Substitutions in a nanobody against the DnaG Toprim domain

The target is the Toprim domain of DNA primase DnaG from Sulfolobus acidocaldarius.

Target sequence: PELIIVEGRADVINLLRYGYKNVIAVEGATGKIPQTLVDLTKQKKAVIAFLDGDHGGDLILKELLSSNIKLDYVARAPT

Starting nanobody, numbered sequentially along the chain: DVQLVESGGGLVQPGGSLRLSCAASGRTSSLSSMGWFRQAPGKEREFIGAIDLRSGNTYYALSEYGRFTISRDNSKNTLYLQMNSLRPEDTAVYYCAATRSGGLLKEENADYWGQGTLVTVSS

This is the structural model for those sequences.
Amino acid sequence: PELIIVEGRADVINLLRYGYKNVIAVEGATGKIPQTLVDLTKQKKAVIAFLDGDHGGDLILKELLSSNIKLDYVARAPT
Amino acid sequence: DVQLVESGGGLVQPGGSLRLSCAASGRTSSLSSMGWFRQAPGKEREFIGAIDLRSGNTYYALSEYGRFTISRDNSKNTLYLQMNSLRPEDTAVYYCAATRSGGLLKEENADYWGQGTLVTVSS
Repeated sequence: PELIIVEGRADVINLLRYGYKNVIAVEGATGKIPQTLVDLTKQKKAVIAFLDGDHGGDLILKELLSSNIKLDYVARAPT
Repeated sequence: DVQLVESGGGLVQPGGSLRLSCAASGRTSSLSSMGWFRQAPGKEREFIGAIDLRSGNTYYALSEYGRFTISRDNSKNTLYLQMNSLRPEDTAVYYCAATRSGGLLKEENADYWGQGTLVTVSS
């Protein structure tokens, strides 16, 4: 029932290997968070932003926080 | 059948750092996540963060993201909470908790709780 937002397609594939479901990448040509995604997050019990801990992950978090998205958790892969 | 024991709490000055430990024993193979909560006086217990034991991914309440880091040792029997840049408002009893539920760790689905360890941040 969680929604997991990731930066790119490789992150989607990796999380699916571990059995996570409802994983959506936000890699986009224009960089804006779509209103359809914003609306979807309001329907979910938990929304997780998965960051890989580099500069790109920080930028994605900044984009998510500047939108009207519902965000509950931040997650990171093991280092 | 699972026991969680916290340690490492104490008095620390503002700006300081502290690492809490949670030792897990018993039938720990059934656990899906382990994590940390805290409860300040007069407040509700709040989730800090957890580790998904299957994947090794860590996750944090958005409000707690930044200053605190969760890790575990190679044996996977001890969970750590590294707390940096501590402030007086971080004063609370810190609890280790674990769930078998397969979902995110939440207060509602935590099957096991430690006794708590007190952290006091004061000059």

All structures and binding outcomes here come from prediction, and none has been measured.

Candidate 1. Asn57Lys, in the binder's CDR2, is predicted to weaken binding greatly. Asn57 hydrogen-bonds to target Tyr20 and rests against target Phe50. With lysine, the model cannot place the nanobody reliably, so the new contacts are unknown. A long, charged side chain may fit poorly among these aromatic rings. The starting design remains the running best.

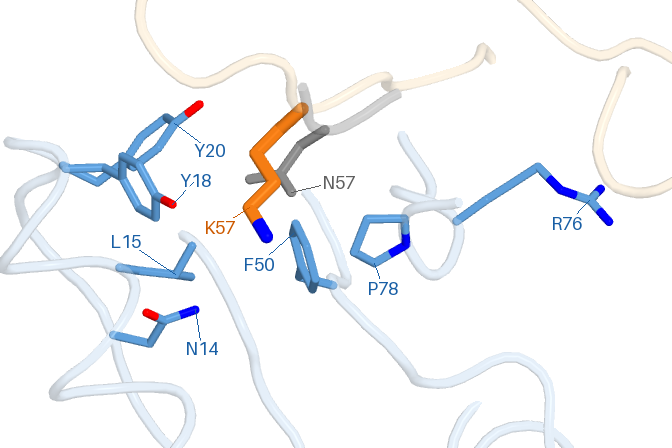
Binder Asn57Lys, with the old side chain gray, the new one orange, and target residues including Tyr20 and Phe50 blue. Throughout, dashed lines are the polar contacts of just the one model drawn; some don't hold up in repeat predictions, and the text doesn't count them.

Candidate 2. With Ser55Gly in CDR2 and Gly102Arg in CDR3, the nanobody is predicted to bind worse. Ser55 lies against target Tyr18 and Tyr20 and hydrogen-bonds to the latter, whereas neither new residue holds a contact. Binder Asn57 also loses its bond to target Tyr20, and binder Tyr65 leaves target Leu51. A looser hold on the target tyrosines may explain the result.

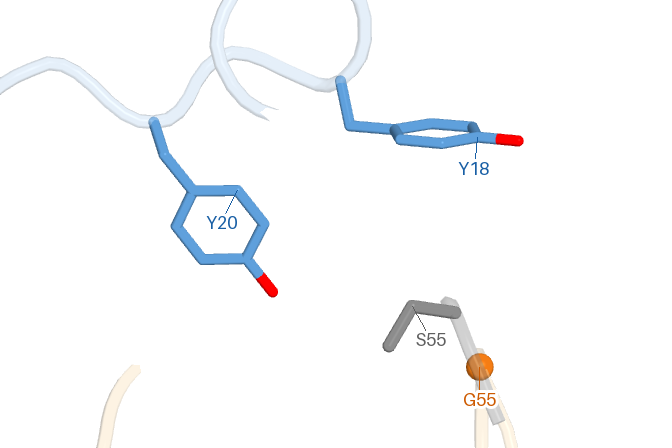
Binder Ser55Gly beside target Tyr18 and Tyr20.

Candidate 3. Arg54Phe and Gly56Phe, both in CDR2, make binding less likely, by the model. Position 54 has no lasting contact either way, while Phe56 turns a glancing contact with target Pro78 into packing. However, binder Ser55 and Asn57 lose their hydrogen bonds to target Tyr20, and binder Tyr65 loses target Leu51. The added bulk may displace the loop.

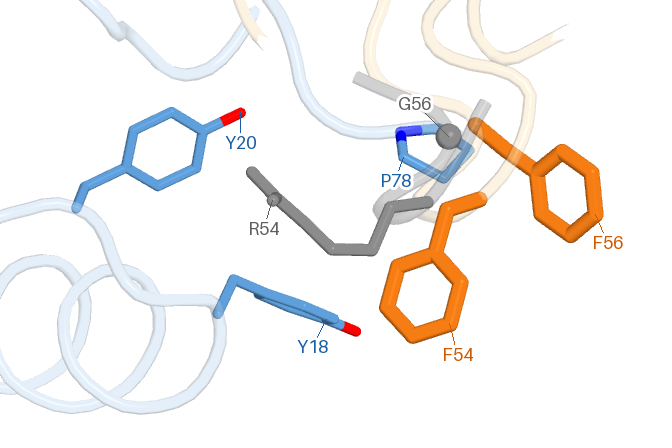
Binder Arg54Phe and Gly56Phe with target Tyr18, Tyr20 and Pro78.

Candidate 4. Gly102Ile, alone in CDR3, is predicted to weaken binding. Isoleucine reaches target Gly19 where glycine has no stable partner, and binder Arg54 settles against target Tyr18. The same Tyr20 hydrogen bonds and Leu51 contact on the target disappear as in candidate 3, and the new packing apparently does not repay them.

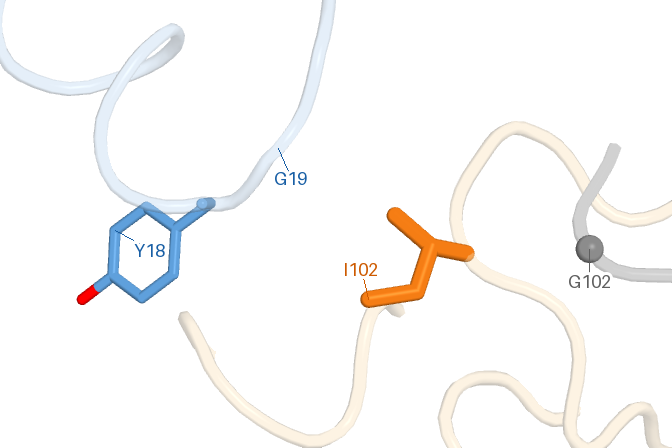
Binder Gly102Ile near target Tyr18 and Gly19.

Candidate 5. Ser55Phe in CDR2 and Leu104Arg in CDR3 give a design predicted to bind worse. Phe55 keeps target Tyr18 but gives up Tyr20, having no hydroxyl to bond with it. Arg104 forms a salt bridge to target Glu2 and keeps target Tyr73, but drops leucine's contact with target Ile48. Binder Asn57 also loses its hydrogen bond, and binder Tyr65 its contact with target Leu51. Neither substitution can be blamed alone.

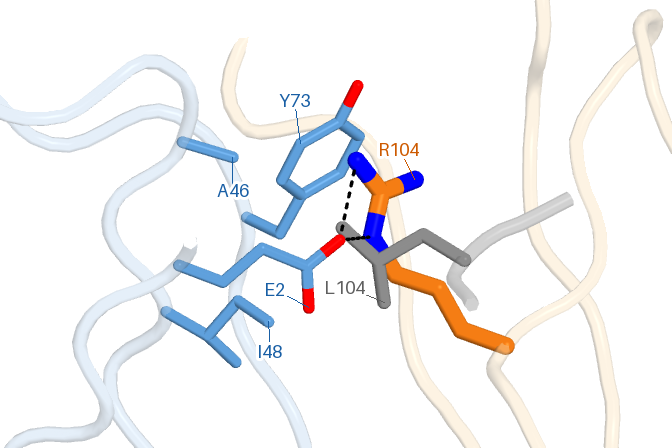
Binder Leu104Arg with target Glu2, Ile48 and Tyr73.

Candidate 6. The CDR2 pair Arg54Tyr and Ser55Ile is far less likely to bind, by the model. No dependable binding arrangement emerges, so new contacts cannot explain the result. Isoleucine removes the hydroxyl that bonds to target Tyr20, and its branched shape may crowd the loop, although binder Tyr54 could also contribute.

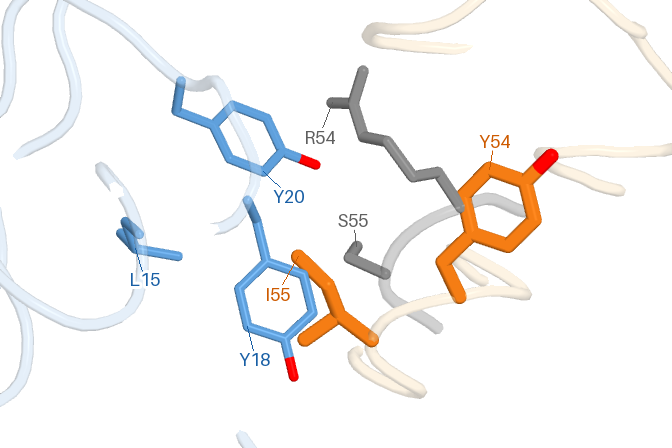
Binder Arg54Tyr and Ser55Ile with target Leu15, Tyr18 and Tyr20.

Candidate 7. Tyr59Trp, in CDR2, leaves predicted binding about the same. The larger ring sits on target Ala75, as tyrosine does, and finds no further partner. Binder Ser55 and Asn57 lose their bonds to target Tyr20, and binder Leu104 leaves target Ile48. The contacts do not explain why this costs so little, but those hydrogen bonds appear not to be indispensable.

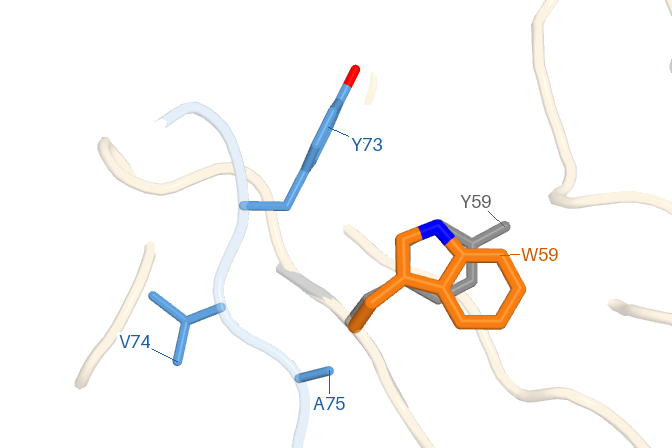
Binder Tyr59Trp beside target Tyr73, Val74 and Ala75.

Candidate 8. Tyr59Phe, at the same position, is predicted to strengthen binding. The ring keeps target Ala75 and now also meets target Tyr20 and Ile48, while binder Leu104 releases Ile48. Removing the hydroxyl probably lets the ring settle into a nonpolar patch without burying a polar group. This candidate becomes the running best.

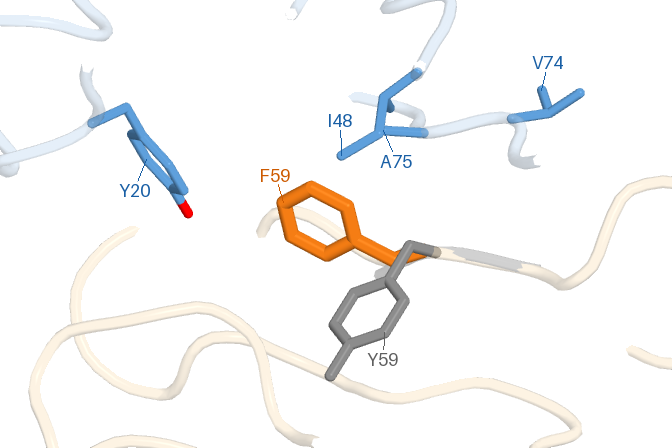
Binder Tyr59Phe with target Tyr20, Ile48 and Ala75.

Candidate 9. Adding Gly102Arg and Lys106Tyr, both in CDR3, makes little difference to predicted binding. Arg102 only grazes target Arg17 and Tyr18, where glycine has no regular contact. Tyr106 replaces lysine's salt bridge to target Glu2 with a hydrogen bond, perhaps a roughly even polar exchange. Neither substitution is kept.

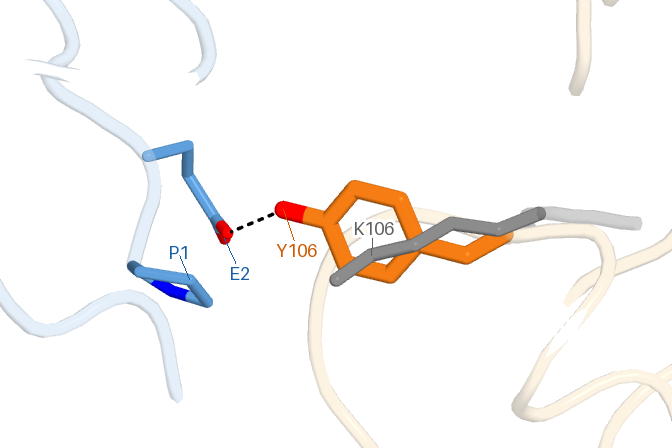
Binder Lys106Tyr near target Pro1 and Glu2.

Candidate 10. With Thr58Phe in CDR2 and Leu104Tyr in CDR3, the design is predicted to bind much worse. Position 58 keeps its main-chain hydrogen bond with target Arg76. Tyr104 lies against target Glu2 and Ile48, whereas leucine in the running best only brushes Glu2. These contacts do not account for the drop, which could come from either new ring.

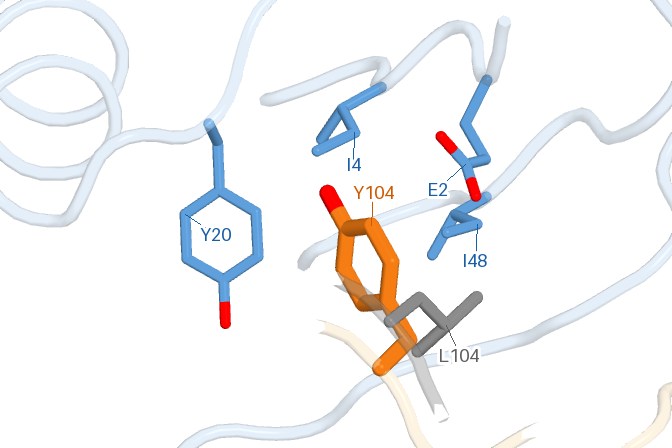
Binder Leu104Tyr with target Glu2, Tyr20 and Ile48.

Candidate 11. Thr99Gly and Gly102Arg, both in CDR3, make the nanobody more likely to bind, by the model. Position 99 has no persistent target contact before or after, but position 102 gains a hydrogen bond to the backbone of target Tyr18. Gly99 may give the loop freedom to place the arginine, which lacks this bond in candidates 2 and 9. Both substitutions enter the running best, and the credit belongs to the pair.

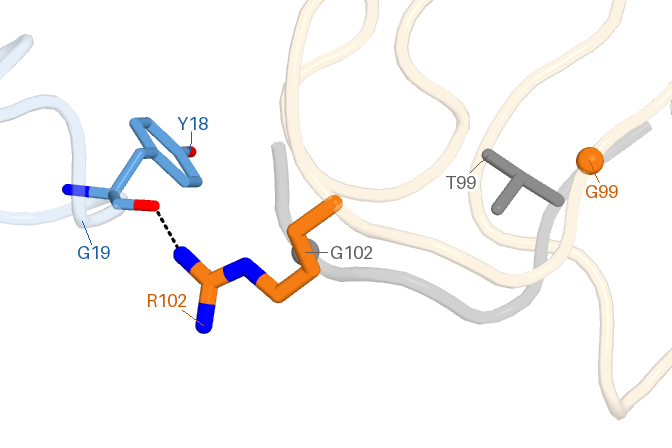
Binder Thr99Gly and Gly102Arg with target Tyr18 and Gly19.

Candidate 12. Phe59Tyr in CDR2 and Arg102Gly in CDR3 restore two starting residues and are predicted to weaken binding sharply. Tyr59 keeps target Ala75 but loses target Tyr20 and Ile48, and Gly102 loses the bond to the target Tyr18 backbone. Binder Leu104 regains target Ile48, but neither that nor the retained binder Gly99 appears to compensate.

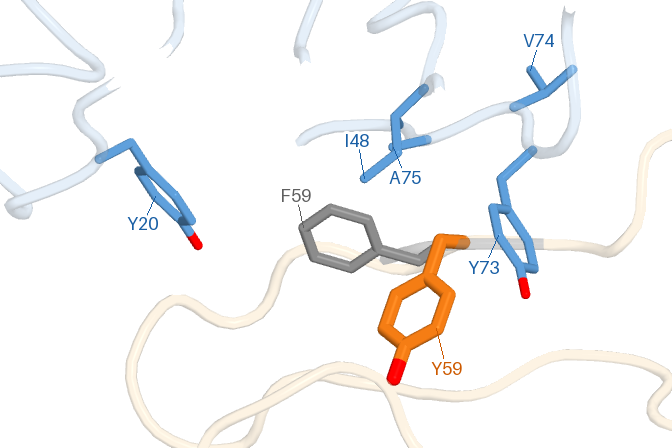
Binder Phe59Tyr with target Tyr20, Ile48, Tyr73 and Ala75.

Candidate 13. Lys106Arg, in CDR3, is about as likely to bind as the running best, by the model. In this comparison both side chains only skim target Glu2. Keeping a positive charge at a loosely engaged position plausibly changes little, and Lys106 stays.

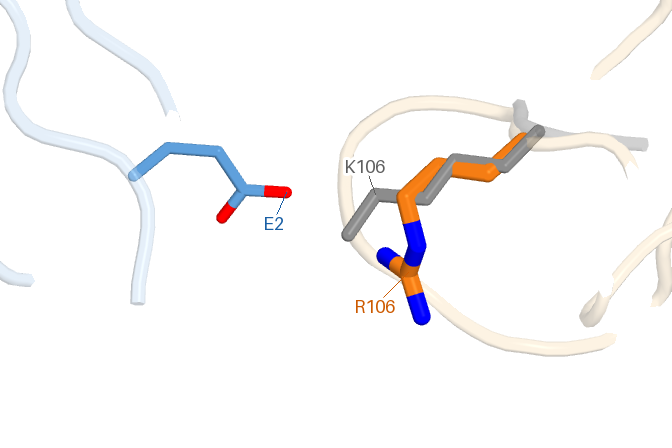
Binder Lys106Arg near target Glu2.

Candidate 14. The CDR2 substitutions Thr58Tyr and Phe59Trp yield a design predicted to bind far worse. The backbone bond from position 58 to target Arg76 survives. Trp59 keeps target Ile48 and Ala75 but trades target Tyr20 for Phe50. Binder Ser55 loses its hydrogen bond, and binder Tyr65 leaves target Leu51. Two adjacent bulky rings may distort the fit, though their effects are not separated.

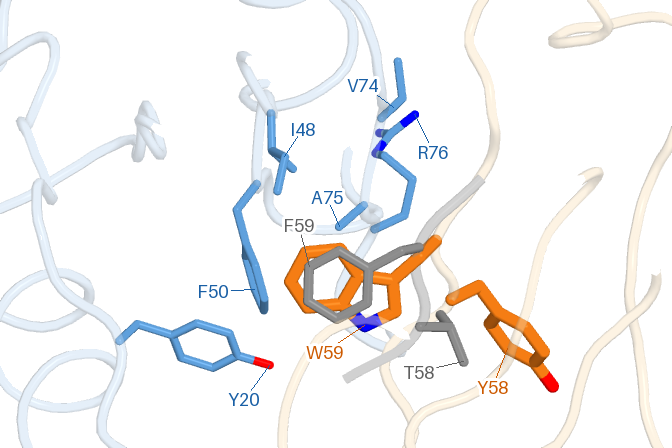
Binder Thr58Tyr and Phe59Trp with target Tyr20, Ile48, Phe50 and Arg76.

Candidate 15. Asp52Glu in CDR2 and Leu104Lys in CDR3 are together predicted to strengthen binding. Glu52 keeps aspartate's hydrogen bond to target Tyr20 and adds packing against target Tyr18 and Tyr20, probably through its extra methylene. Lys104 retains target Tyr73 but not Glu2, so no new salt bridge explains the gain. Binder Phe59 picks up target Phe50, while binder Ser55 loses its hydrogen bond and binder Tyr65 stops packing against target Leu51 and Arg76. Closer aromatic packing may outweigh these losses. Both substitutions join the running best.

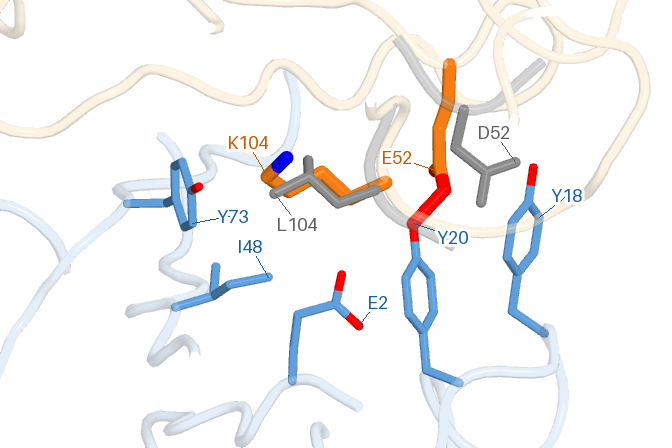
Binder Asp52Glu and Leu104Lys with target Glu2, Tyr18, Tyr20 and Tyr73.

Candidate 16. Ser55Gly, alone in CDR2, leaves predicted binding essentially unchanged. Serine's contact with target Tyr18 gives way to a faint one with target Pro78. Unlike in candidate 2, the serine has no hydrogen bond to lose, and binder Glu52 already covers both target tyrosines, which may explain the tolerance. The running best keeps Ser55.

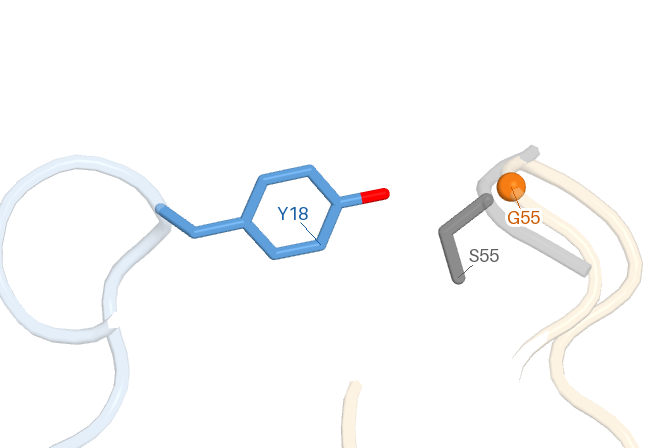
Binder Ser55Gly beside target Tyr18.

Candidate 17. Phe59Tyr in CDR2 with Arg102Glu in CDR3 is much less likely to bind, by the model. Tyr59 withdraws from target Tyr20, Ile48 and Phe50, keeping only Ala75. Glu102 loses the bond to the target Tyr18 backbone, as expected if that site needs a hydrogen-bond donor. Binder Glu52 also lets go of both target tyrosines, suggesting that these interactions depend on one another.

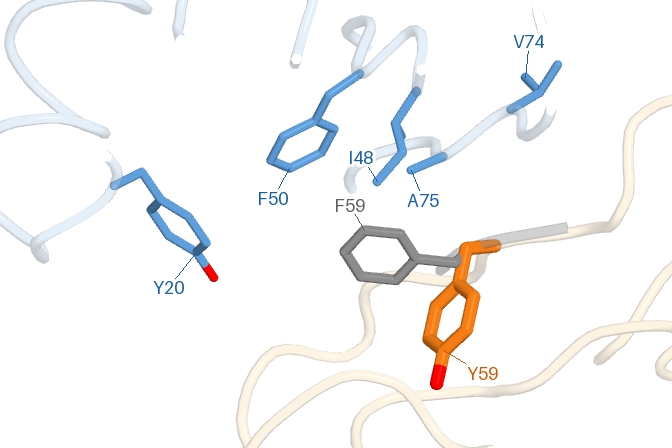
Binder Phe59Tyr with target Tyr20, Ile48, Phe50 and Ala75.

Candidate 18. With Ser33Asp in CDR1 and Arg102Gly in CDR3, the nanobody is predicted to bind worse. Neither residue at position 33 engages the target consistently. Gly102 gives up the bond to target Tyr18, and binder Glu52 and Ser55 lose their packing against the target tyrosines. Arginine may steady this region, although an indirect effect of Asp33 remains possible. Neither substitution is kept.

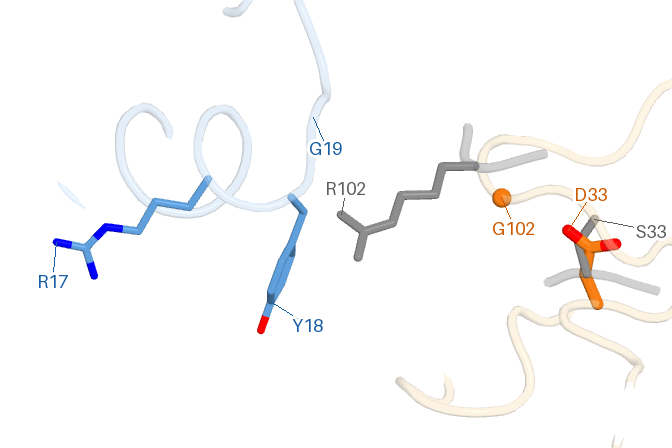
Binder Ser33Asp and Arg102Gly with target Arg17, Tyr18 and Gly19.

The best design overall is candidate 15, which carries Asp52Glu, Tyr59Phe, Thr99Gly, Gly102Arg and Leu104Lys. It is predicted to bind far better than the starting nanobody, and its interface is modelled with confidence.

Final sequence: DVQLVESGGGLVQPGGSLRLSCAASGRTSSLSSMGWFRQAPGKEREFIGAIELRSGNTFYALSEYGRFTISRDNSKNTLYLQMNSLRPEDTAVYYCAAGRSRGKLKEENADYWGQGTLVTVSS

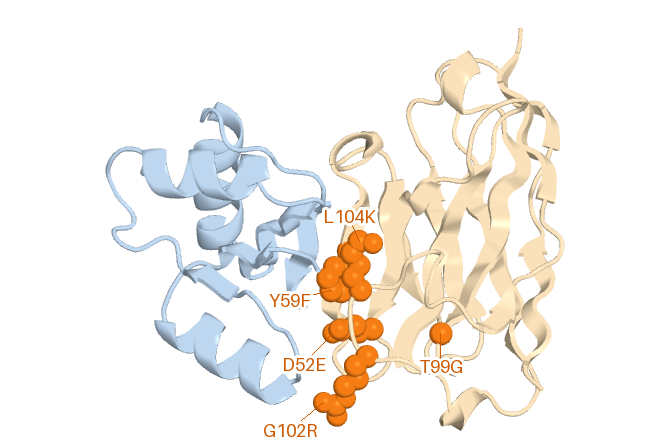
The whole final complex, with the target pale blue, the binder pale orange and side chains that differ from the start as orange spheres.

The predictions favor a binder that pairs its backbone with the target's, with binder Thr58, Tyr60 and Leu62 bonding to target Arg76, Val74 and Asp72, respectively. Nonpolar and aromatic framework side chains, never varied here, support that pairing: Phe47 against target Tyr73, Leu62 against target Leu65 and Leu71, and Tyr65 against target Leu61 and Val74. The clearest preference is phenylalanine at binder position 59, filling the patch of target Tyr20, Ile48, Phe50 and Ala75 better than tyrosine or tryptophan.

Around target Tyr18 and Tyr20, the predictions favor polar side chains of suitable reach: glutamate at binder position 52, asparagine at 57, a small residue at 55, and arginine at 102 accompanied by glycine at 99. Binder Lys104 lies along target Tyr73, and binder Lys106 offers a positive charge to target Glu2, although that position tolerates change. The gains at 52 and 104, and at 99 and 102, are supported only as pairs.

The predictions disfavor lysine at binder position 57 and isoleucine at 102. From paired substitutions, they also argue against aromatic rings at 58 and bulky hydrophobic residues at 54 to 56. An extra contact alone does not ensure better predicted binding, especially when it disturbs the fit around target Tyr20.